A leucine in a loop of the sugar phosphate isomerase/epimerase from Desulfurobacteriaceae offers a binder a hydrophobic knob, set between a proline and a lysine. The rest of the site, built largely from loops, mixes aromatic rings with charged side chains.

The target sequence is: MEIVGHVSGKALLEGLSAVEEIVSLGIGVEVQLTSELLDTFTYKEFGILKDKVRGRALTVHAPFLDLNPGAFDSYVLDATRQRFLEAVSVAKVLEAKVIVFHTGFHPLKVAPYYQVWFKRAIETFKMVAEEFDGKIALENVFDTNPENLKKFLKELPPKVGVCIDTGHLNLFSEVPLSEWIGTFKDRIYEFHLHDNYGKKDEHAPLDSGNFNFEELFNLLEIVNSEYIFNLENKAVSDVRESLDALRRFKWKGKLESTPMRS

The starting design, an 86-residue minibinder, is: GEEEQERAKIMLLALFDQLMGEALGLKDELDDDDDEALELQSELAAEFAKYVRENAQDLADEEAFARLMARIAQVIADYREKHAGN

Predicted structure:
């Protein structure tokens, strides 16, 4: 069981203090690799960042803004693929356990042309999978049900799984949480934990909104797999609040336990 | 009719794409980070998803579309107000 805290690309452009603050909570870091950060940081600077994490868990989030792994325009597609491979190179330097990607799925934009978009997106993630030996997690963003991600996993190697984002579920899901958890099970490699009231993507502290985290953790106890939890809040004080909430759930014993001996 | 329904889909796609791009412009204007831009995109996408779900029988319903446009304008206005003091 591993816990990481979100560190935004914007915060990193101002220095590494955000990394040190998250590490001071006793958890690892998920590094948001924005396109600007990738253009600004050298591999040496990423190495220094890794040293500041002090051997705790590291995950990364690939760039997504103004990118699409299944883009209809060939130049946009090529630029997206280049950005993703740059993020993979950084993930290798950081020795990241997981790299998280958006699929580029938009309910209005891609639905009329789904087959073209899907074929191109699959090719993109095959390229990523060939270059990264760790785990790759495809995140639900606008998905209303697990079917698109399920189709991706059918075409991609086992190192490719999903990231389940609870705030996005609360905004967009049209199916029970049990369908998401039951569909992916041990191919869920990461959770993005944050909350809202089902109207805005607030990135509020865990359990401070109306997402049913009690149901989530009950379902995860039944699956009995190991997960990475990313506390995806904007401020370190919110990450601290989320960490406290996480420790109050049934998973508290498993979060503090050593591996079970068989 | 079927032709009006199809034209409405095309118009909604164009509007959706324009608004996703406007979130990028607001990110630059307001000096926001990528997550804040995604928050706006996510809220706009939620409004569109709700509209399509609730008006599946007639995507060209003028009153429903006017309410969508009012909701979009309010979402953008609230976002600007929240981030204007940064």

All structures and outcomes described here are computed, and none has been checked by experiment. The binder engages through its first two helices and the loop between them. Each step alters the parent, meaning the best design so far.

The first step pairs L12M with D35S, and the ranking is essentially unchanged. In helix 1, binder Leu12 only grazes target Leu108, and methionine finds no lasting partner. In helix 2, Asp35 hydrogen-bonds to target His6 and Gln32, while serine keeps only the Gln32 bond. The His6 bond seems dispensable, but neither swap is kept.

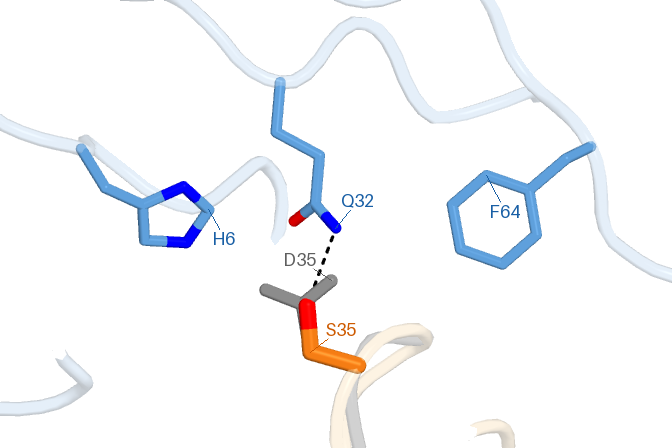
D35S, with the old side chain in gray, the new one in orange, and target His6, Gln32 and Phe64 in blue. These views use one predicted model apiece and draw its polar contacts as dashes; a bond that most other predictions lack is treated as absent in the text.

D34W is predicted to destabilize the complex severely. Binder Asp34, at the start of helix 2, rests against target Thr34 and Leu65. With tryptophan there, the binder cannot be placed reliably, perhaps because the indole ring is too large for the space.

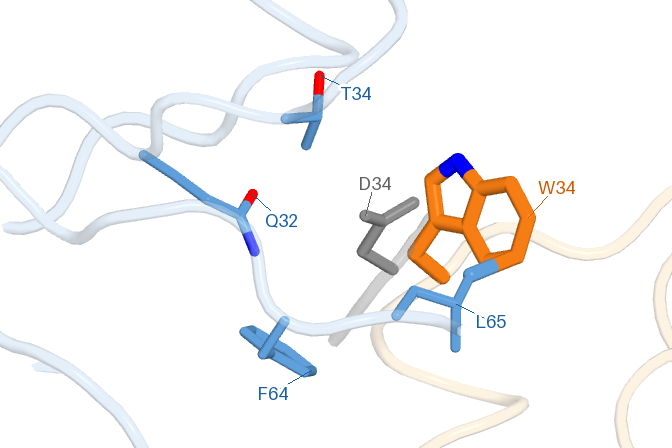
D34W beside target Gln32, Thr34, Phe64 and Leu65.

Together, L13D and A49L are predicted to improve binding greatly. In helix 1, binder Leu13 simply touches target Leu108. Aspartate keeps that contact, reaches Lys109, and hydrogen-bonds to His106 and the backbone of Val110. In helix 2, Ala49 has no steady partner, whereas the longer leucine meets target Pro107, Thr144 and Phe172. Binder Asp17 also gains a hydrogen bond to target His106, and binder Met20 settles against target Phe142. One swap appears to satisfy polar groups and the other to cover hydrophobic surface, though their shares cannot be separated. Both enter the parent.

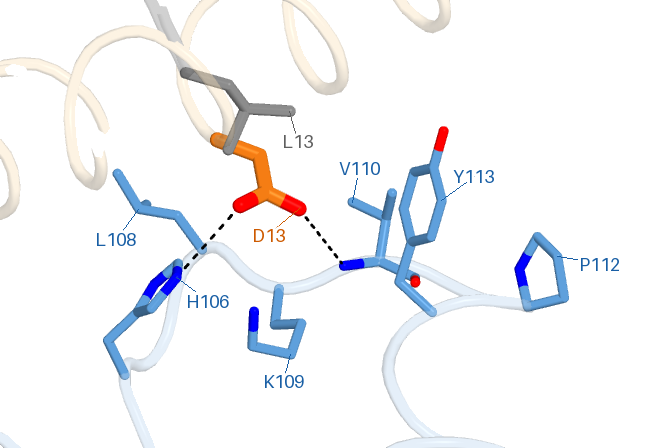
L13D with target His106, Leu108, Lys109, Val110, Pro112 and Tyr113.

The variant carrying F16T and F48A ranks far lower. Binder Phe16 in helix 1 lies against target His106, Leu108 and Phe142, and binder Phe48 meets the same leucine from helix 2. Without these rings, no dependable arrangement emerges. Lost hydrophobic packing is a likely cause, although either swap could be responsible.

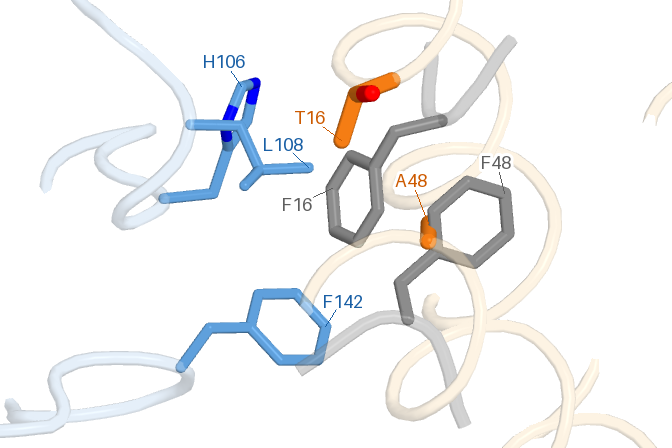
F16T and F48A near target His106, Leu108 and Phe142.

S42Y is predicted to impair binding. Binder Ser42, in helix 2, sits against target Phe172 and Asp201. Tyrosine trades Phe172 for Val141, Phe142 and His168. Elsewhere, binder Lys9 and Asp33 gain interactions, but Asp13 loses its bond to target Val110, and binder Met20 and Lys27 leave target Phe142 and Leu65, respectively. The ring may win its contacts by nudging helix 1 out of place.

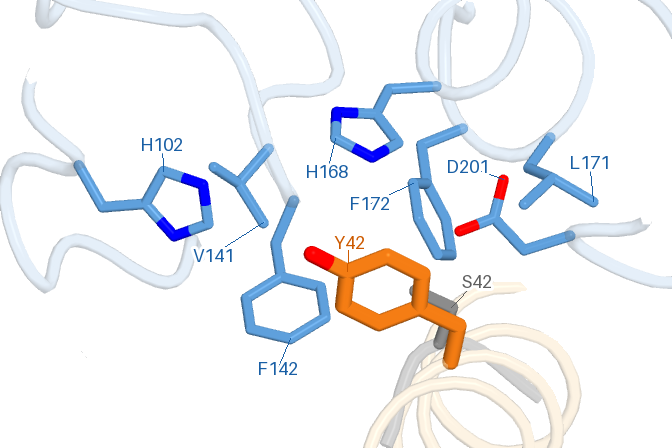
S42Y among target His102, Val141, Phe142, His168, Leu171, Phe172 and Asp201.

Combining D17H with S42F ranks lower than the parent. Binder Asp17 forms a hydrogen bond with target His106 and a salt bridge with Lys109, while histidine merely leans on His106. Phe42 reaches the same target residues as tyrosine, and again binder Asp13 loses its bond to target Val110 and Met20 loses its grip on target Phe142. The repetition suggests that bulk at position 42 is a problem, though D17H may add its own cost.

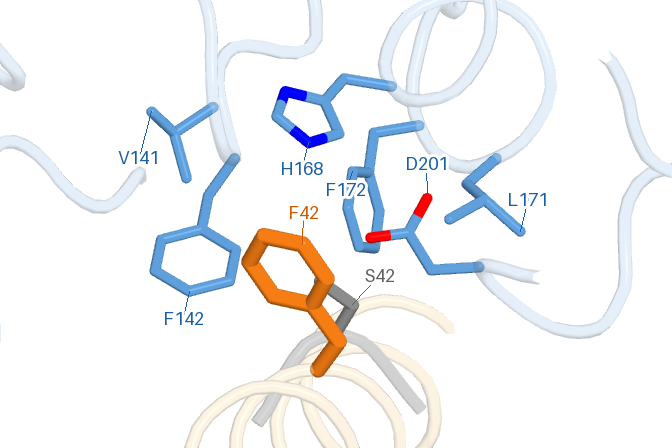
S42F among target Val141, Phe142, His168, Leu171, Phe172 and Asp201.

The next step, E39H with E43W, is predicted to impair binding sharply. In helix 2, binder Glu39 forms a salt bridge with target Lys234, which histidine exchanges for a hydrogen bond to the backbone of target Asp201. Trp43 lies against target Lys200, as Glu43 does. Binder Asp13 also loses its hold on target Leu108 and Val110. Removing negative charge beside these lysines plausibly hurts, but neither swap is tested alone.

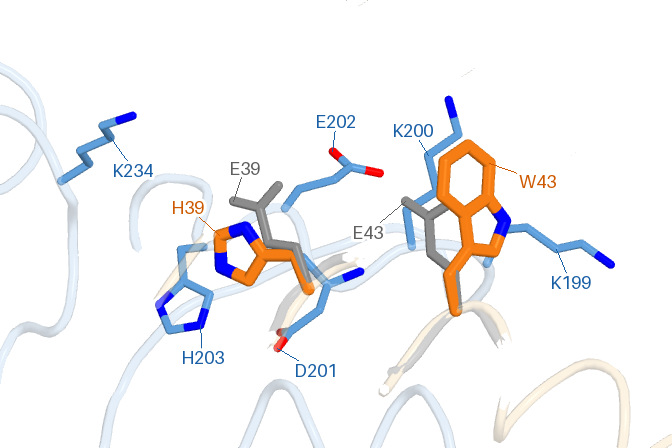
E39H and E43W with target Lys199, Lys200, Asp201, Glu202, His203 and Lys234.

With A37P and L49I, the design ranks far lower. In the parent, Ala37 touches target Leu65, and Leu49 fits against target Pro107, Thr144 and Phe172. The variant's position on the target is uncertain. Proline lacks a backbone amide hydrogen and may distort helix 2, while isoleucine branches closer to the backbone than leucine and may fit poorly.

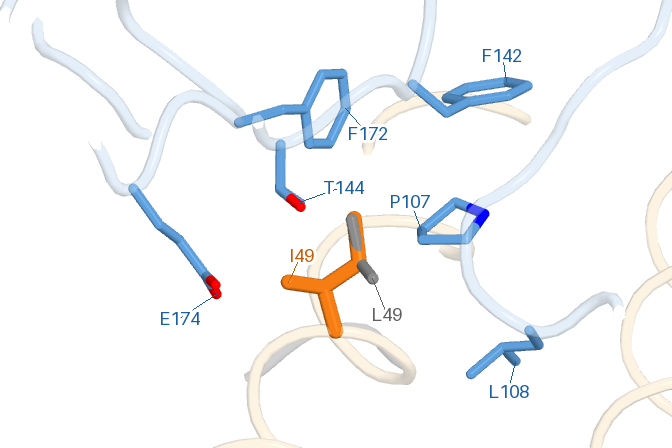
L49I with target Pro107, Leu108, Phe142, Thr144, Phe172 and Glu174.

A37V is predicted to stabilize the complex. Like alanine, binder Val37 contacts target Leu65, so no new partner explains the gain. Its extra methyl groups probably cover that hydrophobic side chain more fully. The swap is carried forward.

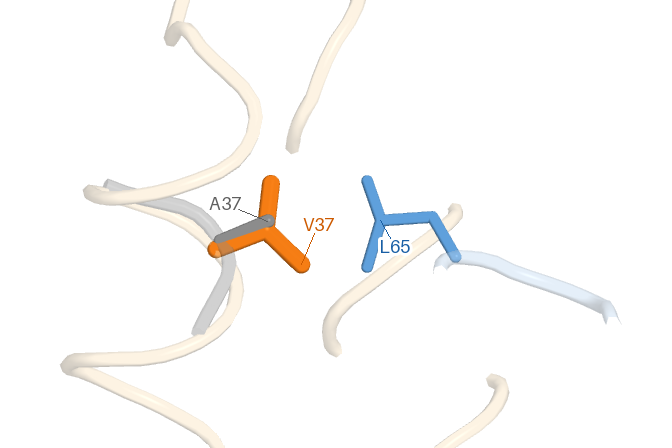
A37V beside target Leu65.

Making D34G and R53V together is predicted to destabilize the complex greatly. At the start of helix 2, glycine removes the side chain that meets target Thr34 and Leu65. Farther along, valine cannot reproduce the salt bridge from binder Arg53 to target Glu174. Either loss could explain why the model finds no convincing way to seat the binder.

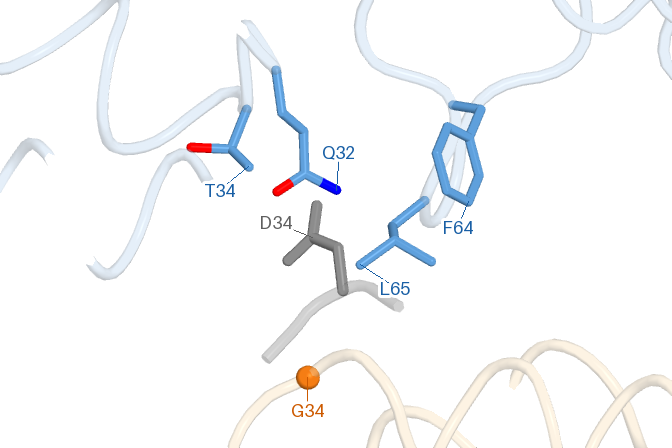
D34G beside target Gln32, Thr34, Phe64 and Leu65.

The swap F48L ranks higher and joins the parent. Binder Leu48 keeps phenylalanine's contact with target Leu108, which binder Leu49 and Val52 now reach as well, and binder Ile10 meets target Val110. In exchange, Leu49 leaves target Thr144, and Asp13 loses a backbone hydrogen bond to target His106. A smaller but still substantial hydrophobic side chain seems to let its neighbors close around the target's leucine.

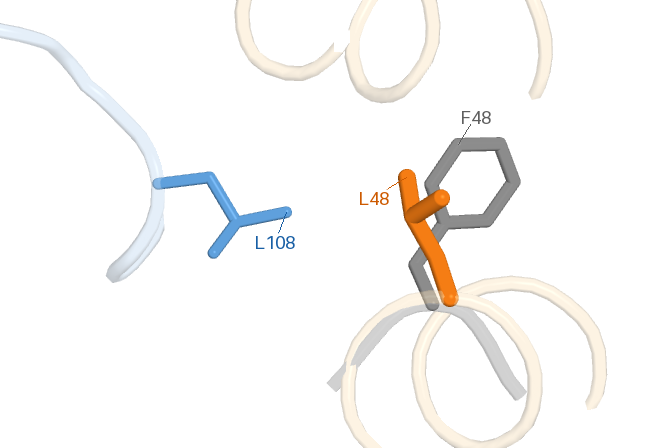
F48L beside target Leu108.

D31N leaves predicted binding about the same. In the binder's loop, Asp31 holds target Lys10 through a salt bridge and a backbone hydrogen bond, whereas asparagine only brushes it. Competition from water may make these bonds worth little. The parent keeps aspartate.

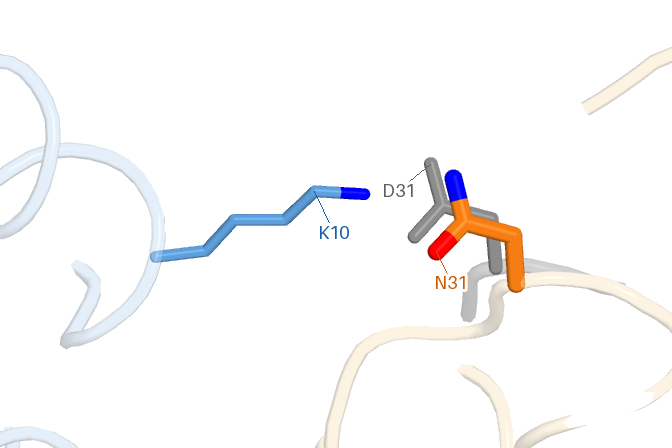
D31N beside target Lys10.

F16W ranks about level with the parent and is not kept. Binder Trp16 meets target His106, Pro107, Leu108 and Phe142, just as phenylalanine does, while binder Leu48 slips off Leu108. The larger ring appears to be tolerated without net benefit.

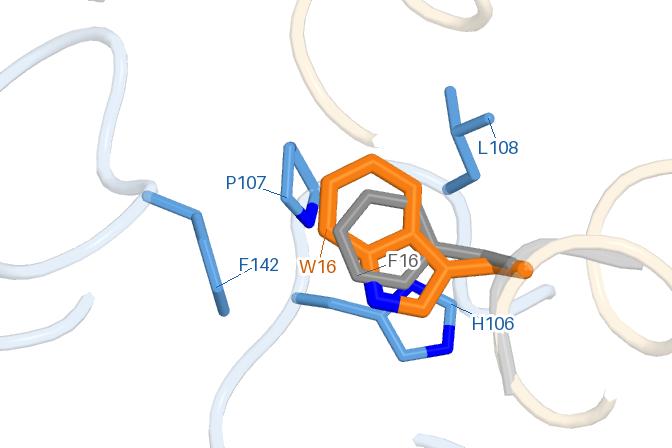
F16W with target His106, Pro107, Leu108 and Phe142.

The ranking holds steady with E4A. Neither glutamate nor alanine at this early position in helix 1 keeps contact with the target, which fits the neutral result. The parent stays as it is.

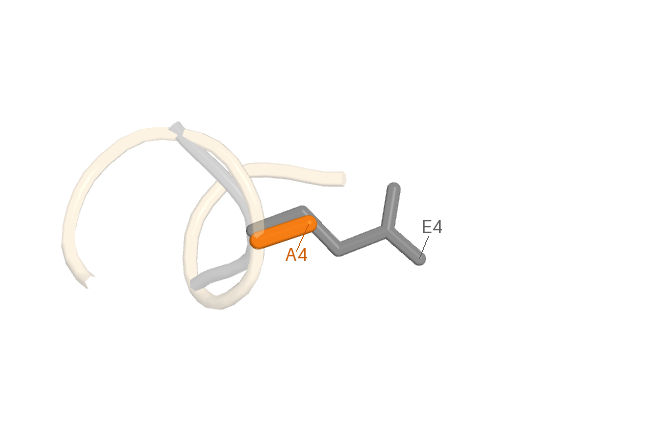
E4A, with no target residue near enough to be drawn.

D33A with R53M is predicted to impair binding severely. Binder Asp33, in the loop, lies against target Lys10, and Arg53 pairs with target Glu174. The variant has no reliable placement. Both steps that remove Arg53 fare badly, which points to its salt bridge, but each also removes an aspartate, so the case remains open.

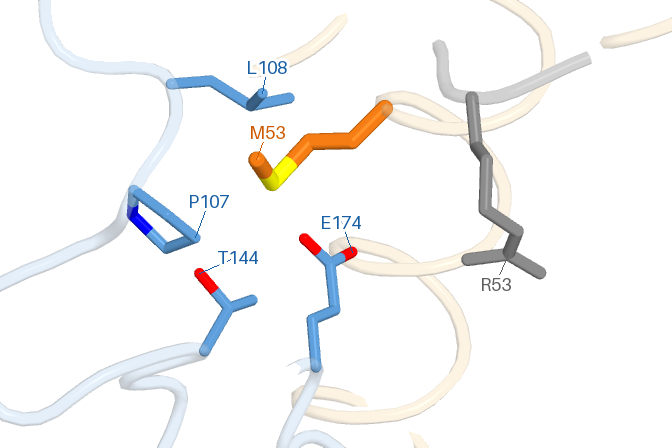
R53M, laid onto the parent's pose, with target Pro107, Leu108, Thr144 and Glu174.

The best design of the series carries L13D, A37V, F48L and A49L. It ranks far higher than the start, and its interface is predicted with confidence.

Its sequence is: GEEEQERAKIMLDALFDQLMGEALGLKDELDDDDDEVLELQSELAAELLKYVRENAQDLADEEAFARLMARIAQVIADYREKHAGN

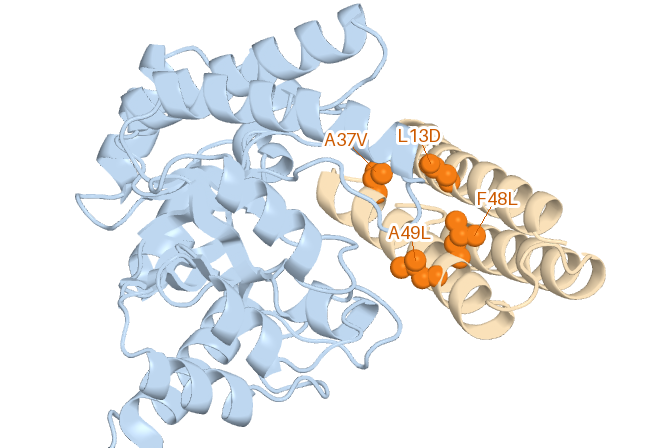
The whole final complex, with the target in pale blue, the binder in pale orange, and the side chains changed by L13D, A37V, F48L and A49L as orange spheres.

The predictions favor a binder that surrounds target Leu108 with hydrophobic side chains: an aromatic ring at 16, leucines at 48 and 49, and valine at 52. Aspartates at 13 and 17 supply hydrogen bonds to the same target loop, and valine at 37 suits target Leu65. The favored design also retains Asp34, Glu39 and Glu43 near target lysines, and Arg53 opposite target Glu174, although the evidence for the glutamates and the arginine comes only from paired swaps. The predictions disfavor aromatic bulk at 34 or 42 and, less certainly, proline at 37 or small side chains at both 16 and 48.